Mutating a nanobody against an antibiotic biosynthesis monooxygenase

The target is an antibiotic biosynthesis monooxygenase from Azospirillaceae.

Target sequence: MIAQLIRLEVAPELREQALALQQVNVEQTRLEPGCRRFDFAAAKDEPGVYYVWEVFDDQAALAAHYAGAYFQAWRTWMLAQPEGKVVRTRFPIDPLWL

Starting nanobody, numbered sequentially rather than by an antibody scheme: QVQLVESGGGMVQPGGSLRLSCAASGFTFGDAIMSWVRRAPGKGPEWVSTIIQNGSIKSYAESVEGRFTISRDNAKNTLYLQMNSLKPEDTALYYCAKFELSKGGRGRSYWGQGTQVTVSS

Predicted structure:
């Protein structure tokens, strides 16, 4: 299994757009054959901070996710934003108990 | 109602060129992130390219980078894909996709019917 935790920090003026894109990304990623978990949550008491808990079967499943149109719509939009306005940090992790 | 109608597909020899169009209606085209996605026979969907609302940022799959160019004309509500140096592996049904940026609602994705591109000698 391949798992990762994602931290997103989104400037106030971009939060509605980020959430709209992430809603599509969550819904479609959960339908991928190789996706075991894809959960999106807002950080408590930290406006504009979000966490994504992601689990895939293997590296090929993760690569298929990154090649998906809904992920690439999100990524292309994120890259278009001024530096520091959308910050994505990826934490690769080992799931001990699922 | 959102409509996306692709056109410009056809048969072409390897090394040839085609220009695909996607006519959009039923939404504010300039507010949407647009993508091209293709499906080869017996395969799942493969992302090809994405363009943001004003066209300033474009992304491409590694397999098409340098050969394909995505563009949009927001005054004509039309998305384009210029395909050069076509290869047999580019043979697929090509779909236009819209990713809506919600204004207080749920984000959604919408897809056209596709236009066939066949590259064969």
């Amino acid at each position: 299994m391949i798992a990762q935790l994602i931290r997103l920090e989104v400037a106030p003026e971009l939060r509605e757009q980020a959430l709209a894109l992430q809603q599509v990304n969550v819904e479609q990623t959960r339908l991928e054959p190789g996706c075991r978990r894809f959960d999106f949550a807002a950080a408590k008491d930290e406006p504009g901070v979000y966490y994504v808990w992601e689990v895939f079967d293997d590296q090929a499943a993760l690569a298929a996710h990154y090649a998906g149109a809904y992920f690439q719509a999100w990524r292309t939009w994120m890259l278009a934003q001024p530096e520091g306005k959308v910050v994505r940090t990826r934490f690769p992790i080992d799931p001990l108990w699922l | 109602q959102v409509q996306l109608v692709e056109s410009g597909g056809g048969m072409v020899q390897p090394g040839g060129s085609l220009r695909l169009s996607c006519a959009a209606s039923g939404f504010t085209f300039g507010d949407a992130i647009m993508s091209w996605v293709r499906r080869a026979p017996g395969k799942g969907p493969e992302w090809v390219s994405t363009i943001i609302q004003n066209g300033s940022i474009k992304s491409y799959a590694e397999s098409v980078e340098g050969r394909f160019t995505i563009s949009r004309d927001n005054a004509k509500n039309t998305l384009y894909l210029q395909m050069n140096s076509l290869k047999p592996e580019d043979t697929a049904l090509y779909y236009c996709a819209k990713f809506e940026l919600s204004k207080g609602g749920r984000g959604r994705s919408y897809w056209g019917q596709g236009t066939q591109v066949t590259v064969s000698s």

Every structure and every change in binding described here is computed, not measured.

Trial 1. The template, meaning the best design so far, is at first the starting nanobody. I33W puts a double ring in CDR1, where the binder's I33 rests against target L21, A73 and W77. If I33W is made, binding is predicted to be far poorer, and the template is unchanged. The variant cannot be placed reliably on the target, so its contacts are unknown. Tryptophan is plausibly too large for the space.

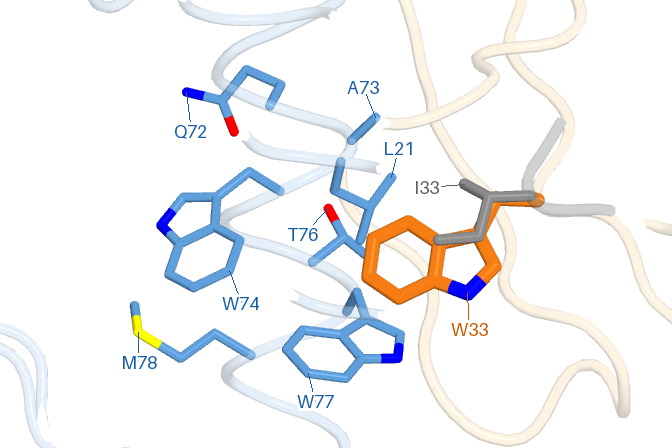
I33W laid onto the template's pose near target L21, A73 and W77, with the old side chain gray, the new one orange and target residues blue. Here and below, any dashes link polar atoms that lie close in one sampled model; only those that persist from model to model count as bonds in the text.

Trial 2. T50S removes a methyl group from a CDR2 threonine that lies against target T76. Under T50S, predicted affinity goes down sharply, so T50 stays. No dependable model of the complex emerges. Because serine keeps the hydroxyl, the loss probably lies in the methyl's packing or in the way a branched side chain steadies the strand.

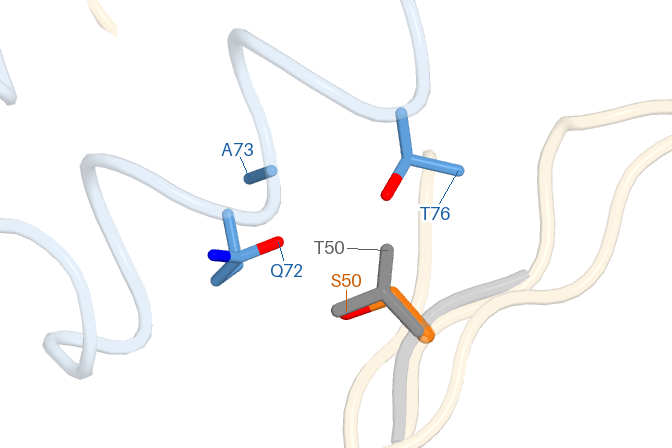
T50S overlaid on the template's pose, with target Q72, A73 and T76.

Trial 3. S102H enlarges a CDR3 residue that only grazes target E16 and A20. Placed in the template, it leaves modelled binding about where it was and is not kept. Histidine just brushes A20, which suggests a peripheral position. Binder I33 loses its contact with target A73, and binder R106 its salt bridge to target E27, at no evident net cost.

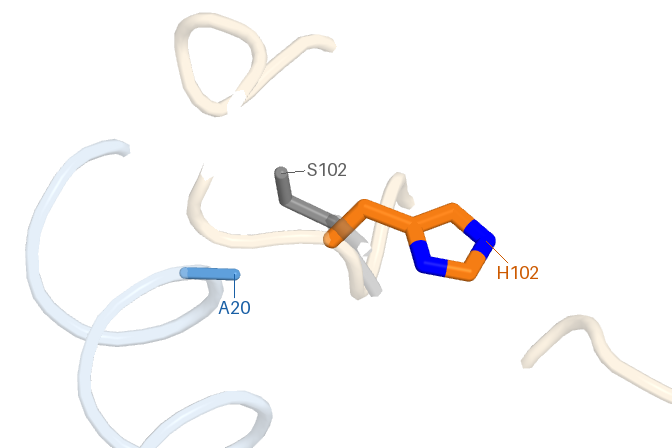
S102H beside target A20.

Trial 4. F99I replaces a CDR3 aromatic ring that sits against target A69, Y70 and A73. The thing to know about F99I is that it greatly weakens the predicted interaction, so F99 remains. There is no trustworthy bound structure to inspect. A reasonable inference is that the shorter, branched isoleucine cannot cover the surface that the flat ring does.

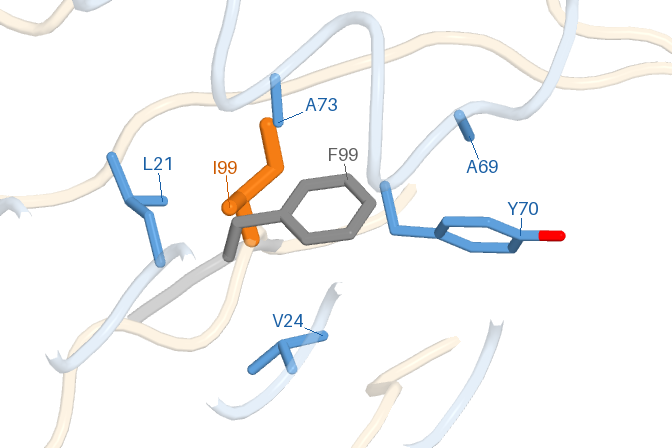
F99I laid onto the template's pose, among target L21, V24, A69, Y70 and A73.

Trial 5. I33F sets a single aromatic ring where the binder's isoleucine meets target L21, A73 and W77. If this mutation is made, binding is expected to be much poorer, and it is dropped. As with tryptophan, the binder finds no reliable placement. The two results together suggest that this site lacks room for an aromatic side chain.

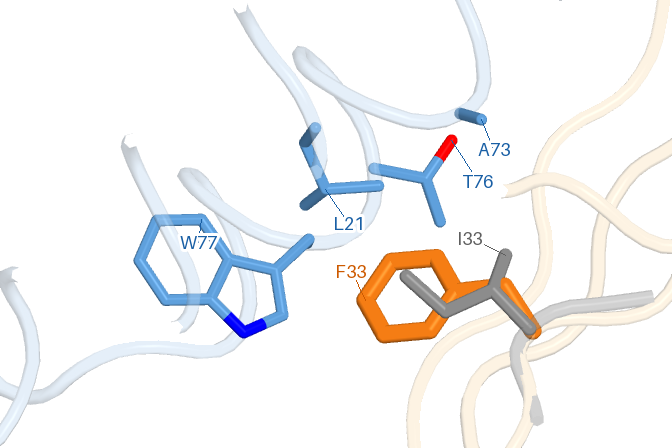
I33F overlaid on the template's pose, with target L21, A73, T76 and W77.

Trial 6. I33L keeps the size of that same residue, still facing target L21, A73 and W77, but moves its branch one carbon outward. Under I33L, computed affinity goes up, and the variant becomes the template. Leucine holds on to A73 and W77 but not L21, and the salt bridge from binder R106 to target E27 disappears. These losses do not explain the gain; leucine's shape may simply fit with less strain.

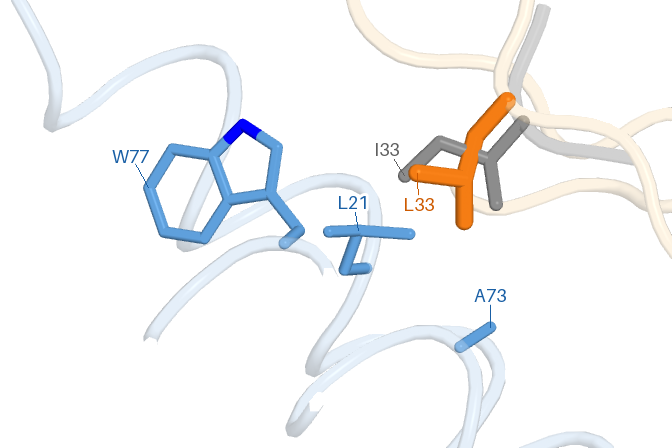
I33L with target L21, A73 and W77.

Trial 7. I57K swaps a CDR2 isoleucine, which leans on target A80, for a flexible, charged residue. Placed in the template, it shifts predicted binding favorably and is carried forward. Lysine still lies against A80, and binder Q53 gains a hydrogen bond to target Q17. No salt bridge appears, so the benefit may come from removing a bulky, branched hydrophobe and letting CDR2 settle differently.

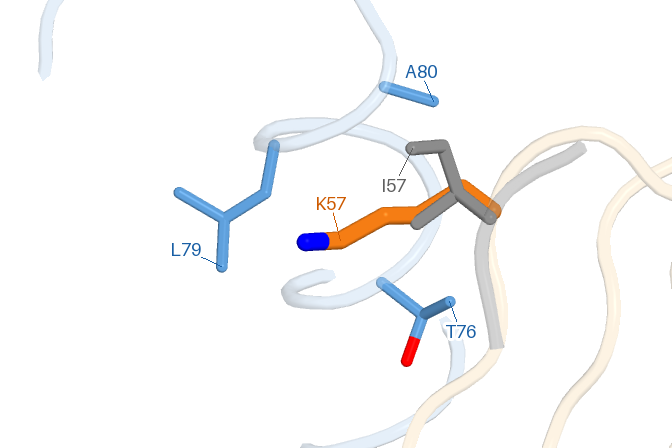
I57K near target T76, L79 and A80.

Trial 8. R108F replaces a CDR3 arginine that makes only glancing contact with target V24. The thing to know about R108F is that it weakens the modelled interaction, so R108 stays. The new ring reaches target Y70 and binder K57 picks up target T76, but the hydrogen bond from binder Q53 to target Q17 is lost. The added packing may come at the price of a less favorable fit elsewhere.

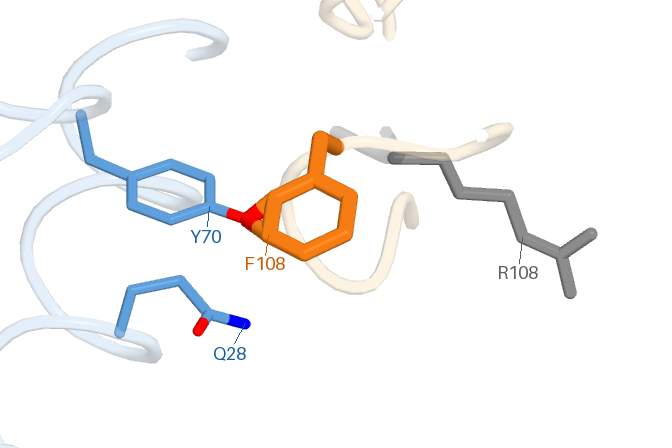
R108F with target Q28 and Y70, the old binder laid onto the new pose.

Trial 9. L101H puts a polar ring in CDR3, where the template's leucine touches target Q17 and L21. If L101H is made, binding is predicted to be poorer, and the template stands. Histidine lies against target A20 instead. The likely cost is the loss of a well-matched hydrophobic contact between two leucines.

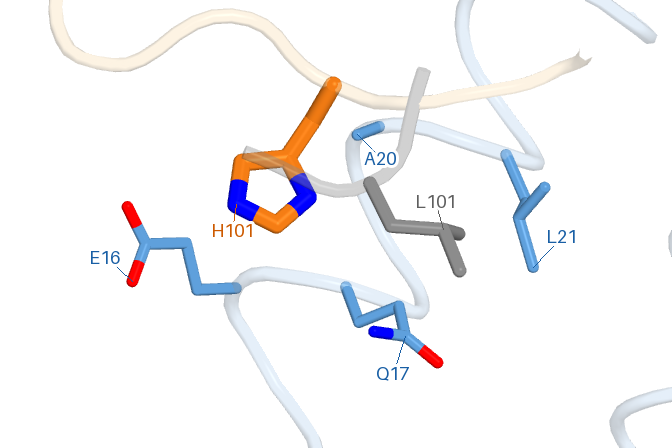
L101H among target E16, Q17, A20 and L21.

Trial 10. K58T shortens and neutralizes a CDR2 residue that scarcely reaches target T76. Under K58T, predicted affinity holds steady, and the mutation is not adopted. Threonine's contact with T76 is just as marginal, so neither side chain seems to contribute much.

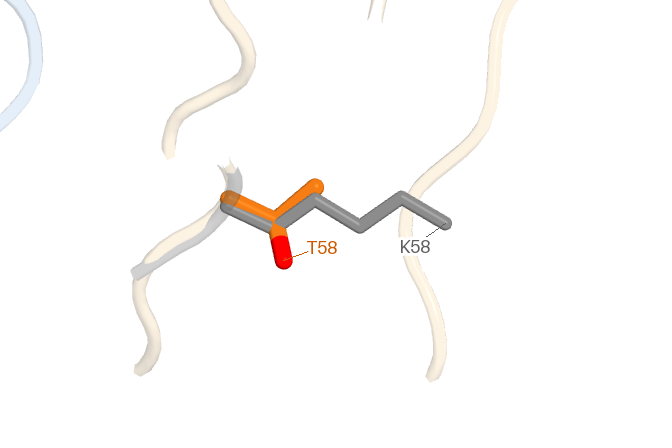
K58T, with no target residue close enough to be drawn.

Trial 11. L101Q offers a flexible amide in place of the binder leucine that meets target Q17 and L21. Placed in the template, it shifts computed binding unfavorably and is set aside. Glutamine only skims target Q17 and A20 and no longer engages L21. As with histidine, a polar group appears to be a poor substitute on this nonpolar patch.

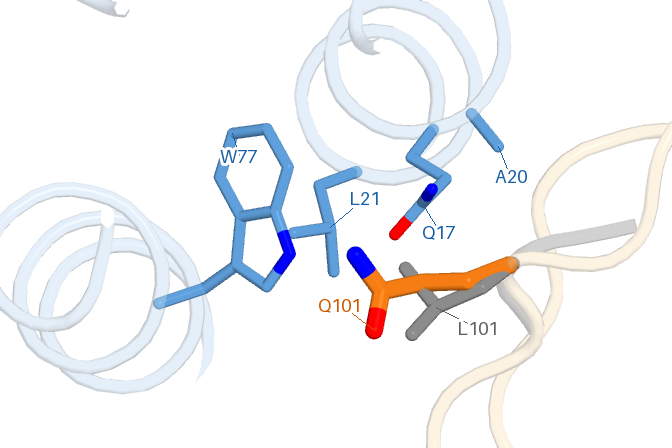
L101Q with target Q17, A20, L21 and W77.

Trial 12. S109V removes a CDR3 hydroxyl that hydrogen-bonds to target Y70. The thing to know about S109V is that it strengthens the predicted interaction, and it joins the template. Valine nestles against target V24 and Y70, binder F99 gains contact with target L21, and binder G105 forms a backbone-to-backbone hydrogen bond with target A20. Burying nonpolar surface here is probably worth more than a hydrogen bond that water could also supply.

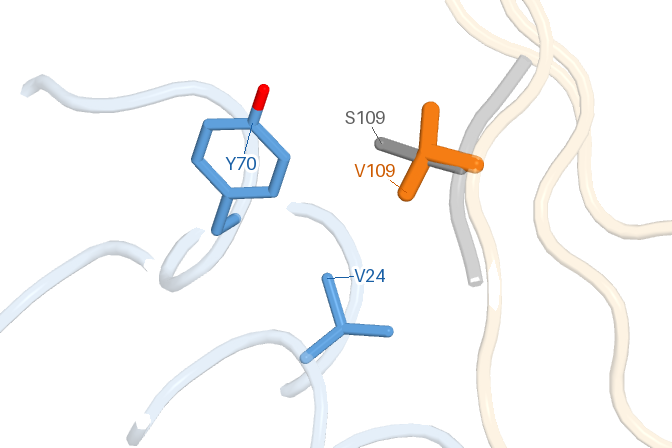
S109V with target V24 and Y70.

Trial 13. K57A trims the binder lysine resting on target A80 to a methyl group. If K57A is made, binding is expected to be comparable, and the template keeps K57. Alanine still reaches A80. This supports the view that the gain in trial 7 owes more to losing isoleucine than to lysine's charge or length.

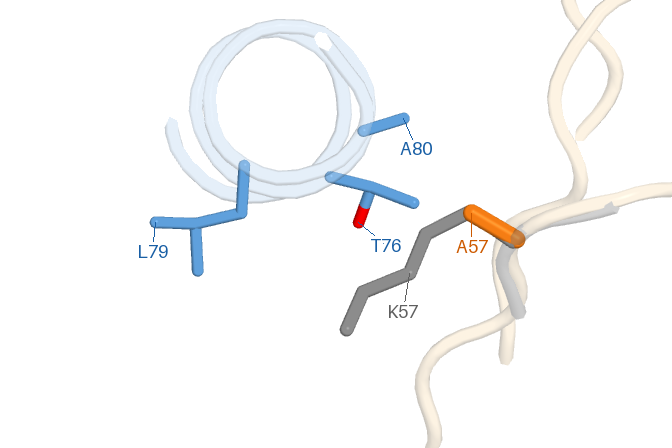
K57A near target T76, L79 and A80.

Trial 14. R106K exchanges one positive side chain for another at a CDR3 position that now only brushes target A20 and Q23. Under R106K, modelled affinity holds steady, so R106 remains. Lysine makes the same faint contacts, while binder W47 adds one with target G68. Arginine's particular head group seems to matter little in this template.

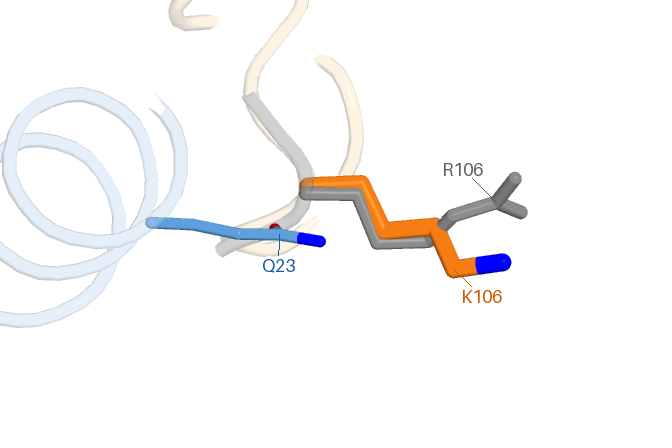
R106K beside target Q23.

Trial 15. L101F puts a larger hydrophobe where the binder's leucine now rests on target L21 alone. Placed in the template, it shifts predicted binding unfavorably and is not kept. The ring touches target Q17, A20 and L21, and binder W47 reaches target G68, but binder Q53 loses its hydrogen bond to Q17. The ring may crowd that glutamine. Taken with L101H and L101Q, this suggests that the position needs leucine's size and shape as well as its nonpolar character.

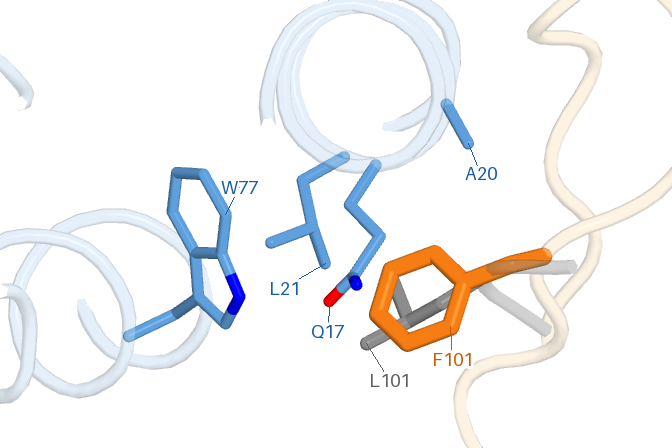
L101F among target Q17, A20, L21 and W77.

Trial 16. G107H adds a side chain to a CDR3 glycine whose backbone hydrogen-bonds to target Q23. The thing to know about G107H is that it leaves the predicted interaction essentially alone, and the template is unchanged. Histidine makes no lasting target contact, and the bond from binder G105 to target A20 also goes. New packing of binder W47 on target G68 and binder F99 on target V24 may compensate.

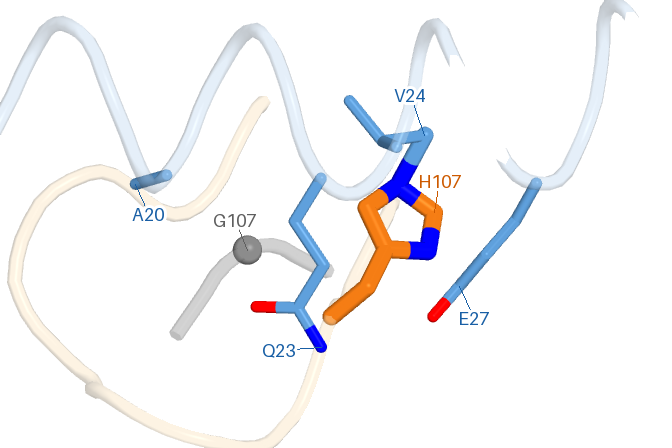
G107H with target A20, Q23, V24 and E27.

The best design overall is I33L+I57K+S109V. It is predicted to bind far better than the starting nanobody, and its interface is modelled with confidence.

Final sequence: QVQLVESGGGMVQPGGSLRLSCAASGFTFGDALMSWVRRAPGKGPEWVSTIIQNGSKKSYAESVEGRFTISRDNAKNTLYLQMNSLKPEDTALYYCAKFELSKGGRGRVYWGQGTQVTVSS

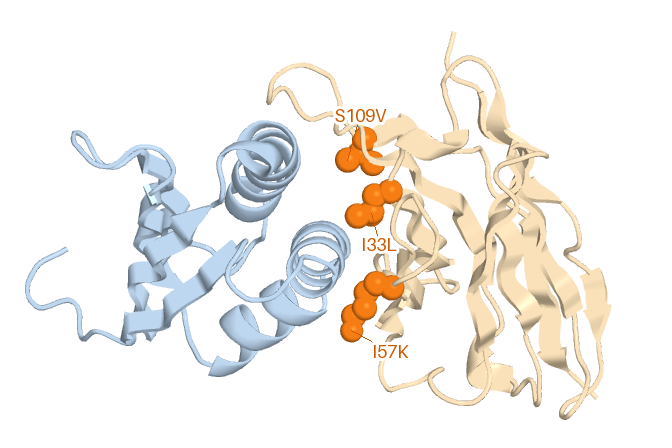
The whole final complex, with the target pale blue, the binder pale orange and the side chains of I33L+I57K+S109V as orange spheres.

On this largely helical face of the target, the predictions favor closely fitted nonpolar side chains. The binder does best with leucine at 33 against target A73 and W77, phenylalanine at 99 against target L21, Y70 and A73, leucine at 101 against target L21, and valine at 109 against target V24 and Y70. At binder position 50, against target T76, threonine is strongly preferred to serine. At 57, beside target A80, lysine is preferred to isoleucine, and alanine serves about as well as lysine.

Around this core, the binder's framework W47 lies on target A69 and Q72, its framework W111 on target Y70, and its I52 on target T76 and A80. Binder Q53, S59 and G105 hydrogen-bond to target Q17, T76 and A20, respectively. None of these binder residues is mutated here, so their importance is inferred from the model alone. Binder positions 58, 102, 106 and 107 each tolerate the one substitution tried.

The predictions argue against aromatic rings at binder positions 33, 101 and 108, polar residues at 101, and smaller side chains at 50 and 99. They appear to reward a side chain that fits its site over one that merely touches more of the target.